Biochemist: The target is a lipoyl-binding domain-containing protein from Bacillota, with this sequence: MAGVRRRKRGDTVVALIVCQEFYGQSVTVEDRYLYYLPEHLWVEPAGEGLYRFGVSHAGAILVNGFKYLEYAVAPGEAINAGDSVFFVETFKAMINVTAPVTGVVAELNEKLEGEGVKILAEQYYSEFLFAMKCGEMDTAGFFLTAEQYLEALQGGEGDHCGAGARVMRRNR

The starting minibinder is: MTPEERAREARDKIFRRLLPIARHYEEHGESVHNSEEYGGYTLRDIEEEFEENGASPEMLAELRAIARRVR

Predicted structure:
Amino acid sequence: MAGVRRRKRGDTVVALIVCQEFYGQSVTVEDRYLYYLPEHLWVEPAGEGLYRFGVSHAGAILVNGFKYLEYAVAPGEAINAGDSVFFVETFKAMINVTAPVTGVVAELNEKLEGEGVKILAEQYYSEFLFAMKCGEMDTAGFFLTAEQYLEALQGGEGDHCGAGARVMRRNR
Amino acid sequence: MTPEERAREARDKIFRRLLPIARHYEEHGESVHNSEEYGGYTLRDIEEEFEENGASPEMLAELRAIARRVR
Repeated sequence: MAGVRRRKRGDTVVALIVCQEFYGQSVTVEDRYLYYLPEHLWVEPAGEGLYRFGVSHAGAILVNGFKYLEYAVAPGEAINAGDSVFFVETFKAMINVTAPVTGVVAELNEKLEGEGVKILAEQYYSEFLFAMKCGEMDTAGFFLTAEQYLEALQGGEGDHCGAGARVMRRNR
Repeated sequence: MTPEERAREARDKIFRRLLPIARHYEEHGESVHNSEEYGGYTLRDIEEEFEENGASPEMLAELRAIARRVR
């Protein structure tokens, strides 16, 4: 493992945490987000029970080529944790991404529909995939901090960083 | 439309994108899967996706028939 880097931008601490042994690439973890490890989603609390979700850099590396996306939900729909939110065609597989939590779908990022998803190869931290309005929730019980997520990527034997494939093959 | 029906429709759209890949392999030989366009995505990989994600019996049968003819 090569190292971990942090930086500040103005008065806001925004850190890029690097793991240099992730599928032959350096991987970054944005400090401003929380993370849902099972789907490799970054999570942005937006107030009033609203949460935005996107793919982490590690998730984008493991997908290894976004080709096409179909959302499996609609705005206003109530869904349970584990329900499919969207499917992605990749070069290797069809990936079924499921809801981390129970709630109501608040918004879908429509620019990612179909082939538009290809921008996530680079814009993974700048583009959300979906937003949910959740009931009362203790985020510490559901999501990891950036440092906890980095530790899981670095130290998880075979399950996360070193063997990644097992983590990314979710279609149930 | 129910949530289950919506998820099935989304899944079926992906399956309908995958079947032409399998037909292309039938026509040109599976070795084309190593090209940049297909990224190493084999017929067996496609079959696994159909099986694991609950493709309709009709689509799965069509895919298996293609795979049998290629092998």

Structural biologist: Every structure here is computed, and each shift in binding reflects a model's assessment of the variant's interface, not a measurement.

Biochemist: Are the binder changes L18R, E49R and E52L together likely to strengthen binding?

Structural biologist: No, they probably weaken it. Originally, L18 rests against target E89, and E49 touches target A93 and hydrogen-bonds to M94's backbone, while E52 only grazes the target. The variant cannot be placed reliably, and no single change can be blamed.

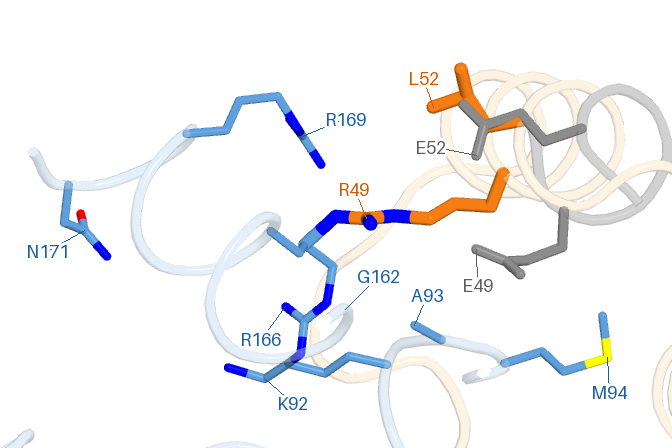
E49R and E52L near target A93, M94 and R166, with old side chains gray, new ones orange and target residues blue. Here and below, any dashes link polar atoms that lie close in one sampled model; a bond that most other predictions lack is treated as absent in the text.

Biochemist: How do K13R, E49N and M59Q look?

Structural biologist: Unremarkable, with predicted binding about the same. R13 keeps the salt bridge to target E70, N49 keeps the hydrogen bond to target M94, and position 59 makes no lasting contact. The starting design remains the running best.

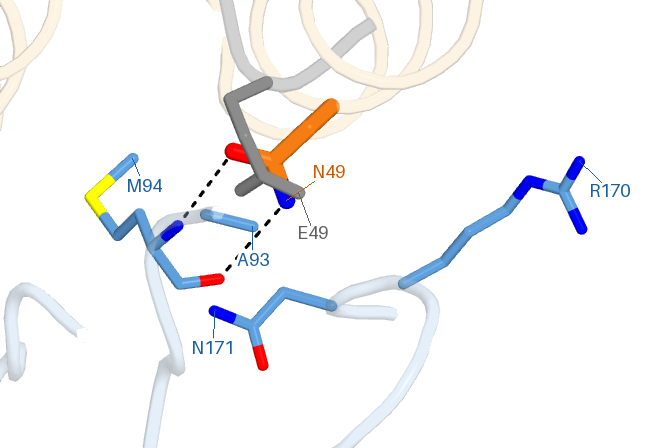
E49N beside target A93 and M94.

Biochemist: What is the net effect of L18G?

Structural biologist: A predicted loss in binding. Glycine removes the first-helix side chain that lies against target E89, and no convincing docked structure emerges. Its flexibility may also unsettle the helix.

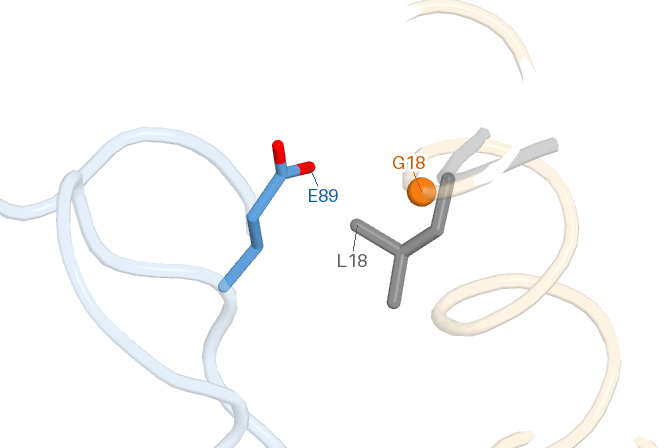
L18G beside target E89.

Biochemist: Would you expect Y41M to loosen the binder's hold?

Structural biologist: No, the modelled hold tightens greatly, making this the running best. In this binder loop, tyrosine lies against target F91 and K92, whereas methionine meets K92 and A93. Binder E48 and E49 also gain salt bridges to target R170. A slimmer, flexible side chain may let the loop settle better.

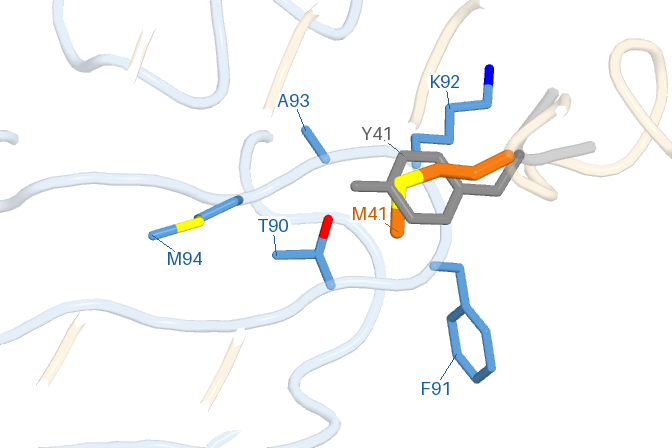
Y41M with target F91, K92 and A93.

Biochemist: How does R11I affect recognition of the target?

Structural biologist: Predicted recognition suffers badly. R11, on the first helix, lies across target F87 and M94; with isoleucine, the binder's placement becomes uncertain. Arginine's long reach may matter, though hydrophobicity alone evidently does not replace it.

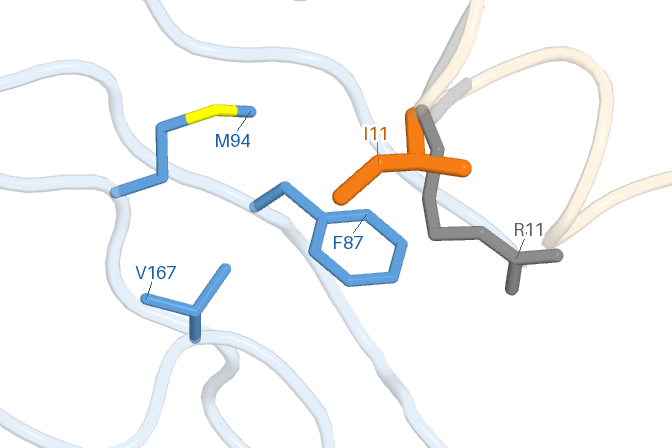
R11I near target F87 and M94.

Biochemist: Is E49S bad news for binding?

Structural biologist: No, it's predicted to be good news, and it joins the running best. This third-helix position gives up contact with target A93 and the salt bridge to R170, but serine hydrogen-bonds to M94's backbone, as binder N53 now does. A small polar group may allow a closer approach to that strand.

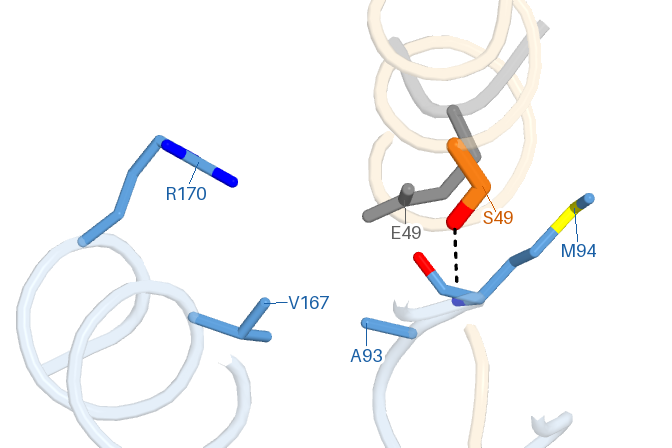
E49S with target A93, M94 and R170.

Biochemist: Are A7V, H24A and M59Q likely to strengthen binding?

Structural biologist: Yes, likely, and all three are carried forward. On the first helix, A7 only brushes target A72 and F87, while valine sits against S84 and F87. Positions 24 and 59 have no persistent target contact. Valine's added nonpolar bulk is a plausible explanation, but this round does not isolate it.

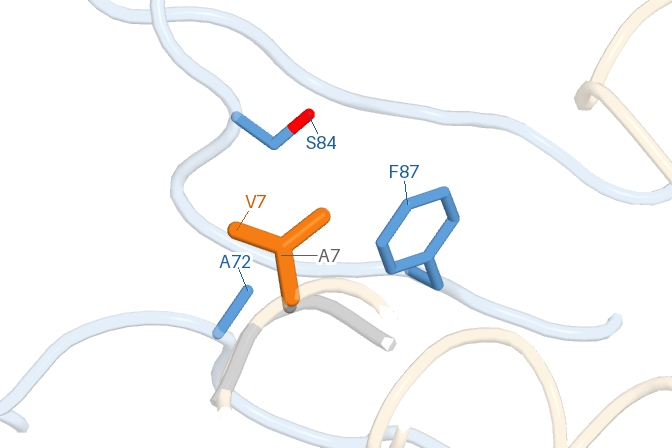
A7V with target A72, S84 and F87.

Biochemist: How does L18A look?

Structural biologist: Very poor; predicted binding deteriorates sharply. Leucine now spans target E89 and M94, but alanine reaches only M94. Since alanine suits helices, this and the glycine result suggest that leucine's bulk matters.

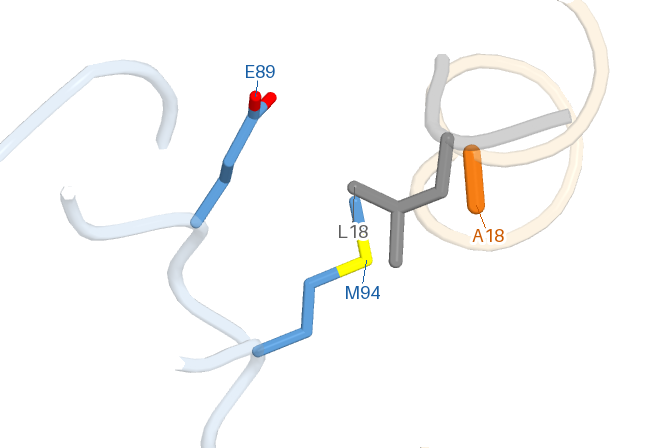
L18A with target E89 and M94.

Biochemist: What is the net effect of R11E, E37D and M41F?

Structural biologist: A large computed loss. E11 still touches target F87 and adds M94, but reverses the charge, while D37 only skims target K67. F41 leans on target F91 and K92, losing methionine's A93 contact and the backbone hydrogen bond to F91. Binder G39's bond to K67 goes too. Either the charge reversal or the aromatic ring could be responsible.

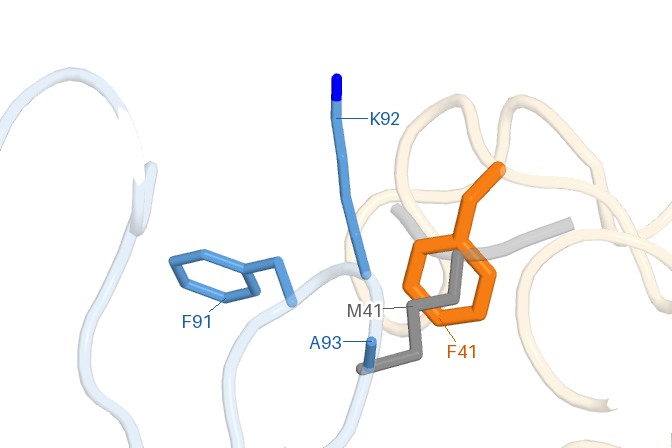
M41F near target F91, K92 and A93, with the old binder overlaid on the new pose.

Biochemist: Would you expect V7H, R11M and G40Y to loosen the hold?

Structural biologist: Yes, the modelled hold loosens greatly. H7 keeps target F87 and hydrogen-bonds to S84, M11 keeps F87 and adds M94, and loop residue Y40 engages F91, which glycine hardly reaches. However, binder G39 loses target K67, and binder A10 loses E70. The cause is unresolved, though every variant lacking R11 so far fares much worse.

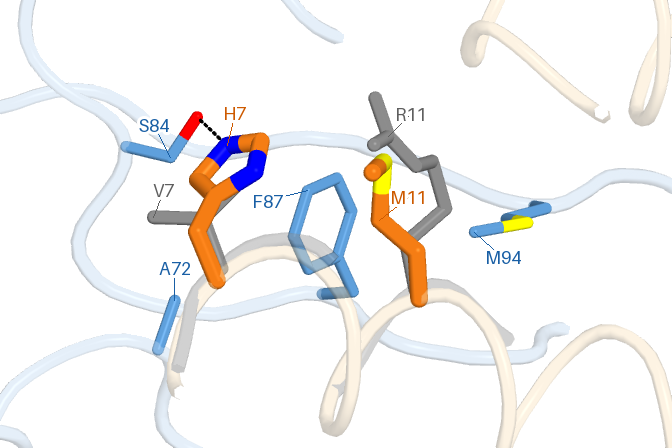
V7H and R11M with target S84, F87 and M94.

Biochemist: How does E52R affect recognition?

Structural biologist: Predicted recognition is essentially the same, so E52 stays. This third-helix glutamate forms a salt bridge with target R166, whereas arginine rests on A165. That bridge appears dispensable.

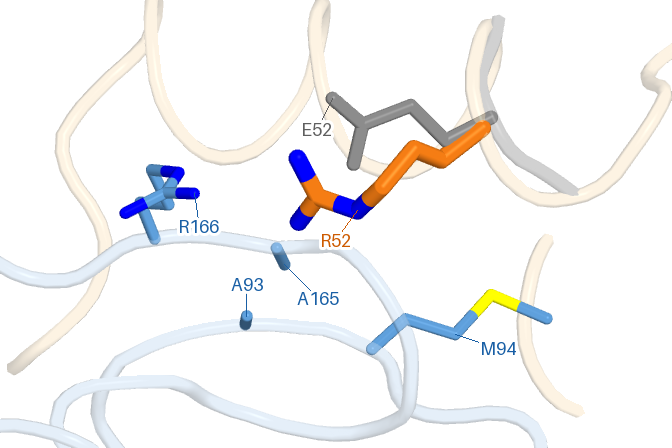
E52R with target A165 and R166.

Biochemist: Is I21V bad news?

Structural biologist: Yes, predicted binding falls. I21, on the first helix, only grazes target E89; the shorter valine has no regular contact, and binder A10 loses target E70. Such small differences don't clearly explain the result.

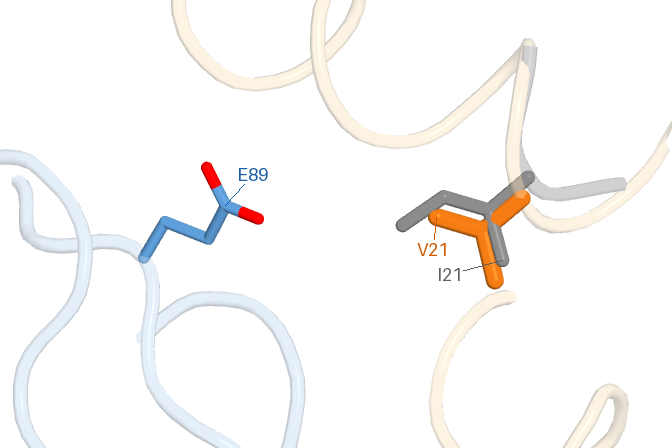
I21V near target E89.

Biochemist: Is R17Y likely to strengthen binding?

Structural biologist: No, it probably weakens it. R17, also on the first helix, lies on target Y68 and forms a salt bridge with E89. Tyrosine keeps Y68, adds K67 and hydrogen-bonds to E115, but cannot supply the charge. Binder P3, V7 and L18 each lose a contact too, suggesting the bridge helps position the helix.

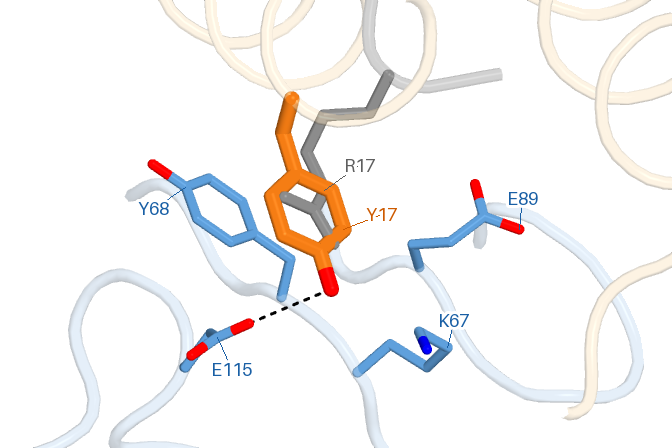
R17Y with target K67, Y68, E89 and E115.

Biochemist: How does Y38R look?

Structural biologist: Poor; computed binding declines. Loop residue Y38 just brushes target K67, arginine finds no stable partner, and binder G39 loses its backbone hydrogen bond to K67. The tyrosine may help shape the loop.

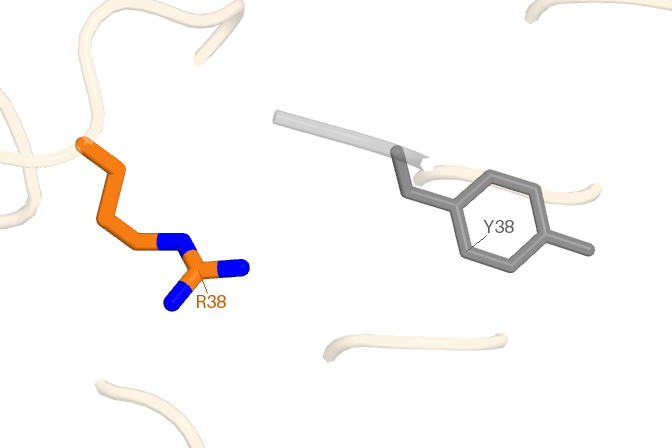
Y38R, with the old binder overlaid on the new pose and no target residue near enough to draw.

Biochemist: What is the net effect of N53D?

Structural biologist: A large predicted loss. This third-helix asparagine hydrogen-bonds to target M94's backbone. Aspartate still touches M94 but bonds to N96 instead, and binder F15 loses M94. Asparagine can donate a hydrogen bond and aspartate normally cannot, which may be the difference.

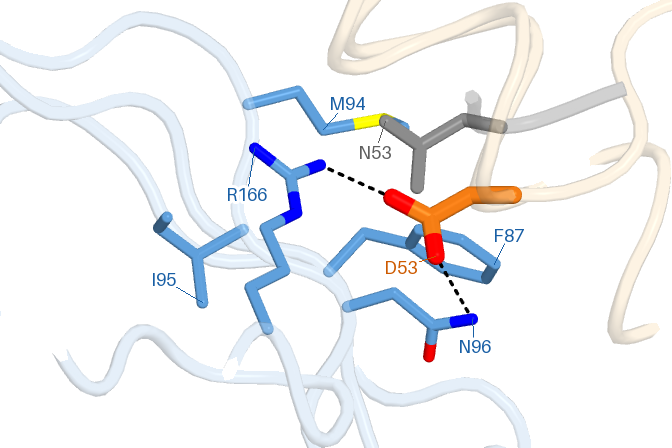
N53D with target M94 and N96.

Biochemist: Would you expect Y38D to loosen the hold?

Structural biologist: Yes, the modelled hold loosens markedly. Aspartate loses tyrosine's light contact with target K67. Binder G39's bond to K67 disappears, as does binder N53's to target M94. With both charges faring worse, a structural role for the ring seems plausible.

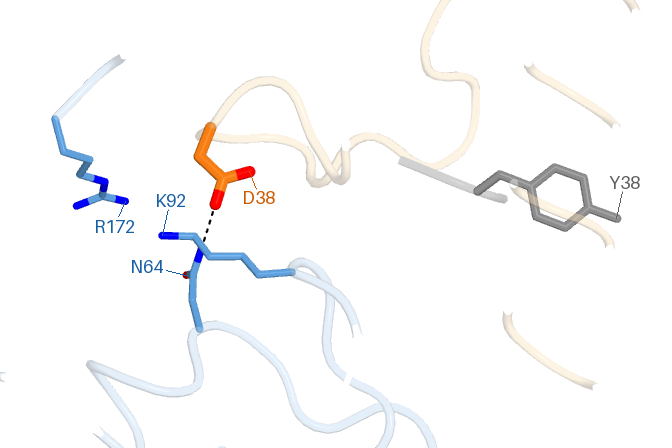
Y38D with target N64, K92 and R172, and the old binder overlaid on the new pose.

Biochemist: Which design comes out best overall?

Structural biologist: The one carrying A7V, H24A, Y41M, E49S and M59Q. Its predicted binding is far better than the starting design's, and its interface is modelled with confidence: MTPEERVREARDKIFRRLLPIARAYEEHGESVHNSEEYGGMTLRDIEESFEENGASPEQLAELRAIARRVR

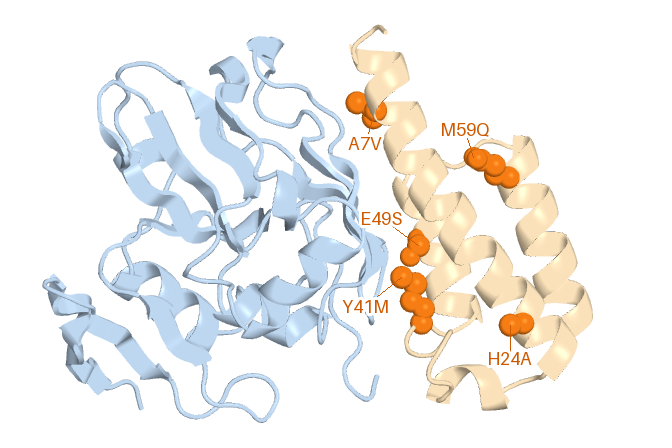
The whole final complex, with the target pale blue, the binder pale orange and side chains that differ from the start as orange spheres.

Biochemist: What does this target want from a binder?

Structural biologist: The predictions favor a first helix that covers target F87 and M94 with nonpolar surface, using V7, A10, I14, F15, L18 and the long arm of R11. Positive side chains at binder positions 6, 13 and 17 pair with target E77, E70 and E89.

In the binder's loop, they favor tyrosine at 38 and flexible methionine at 41, with backbone hydrogen bonds to target K67 and F91. On the third helix, small, neutral, polar S49 and N53 meet target M94's backbone. Binder D45 and E48 pair with target R169, though neither is varied, and the charge at 52 seems to matter little.

The predictions argue against replacing binder R11 or R17, shrinking L18 or I21, putting a ring back at 41, or introducing a charge at 38 or aspartate at 53.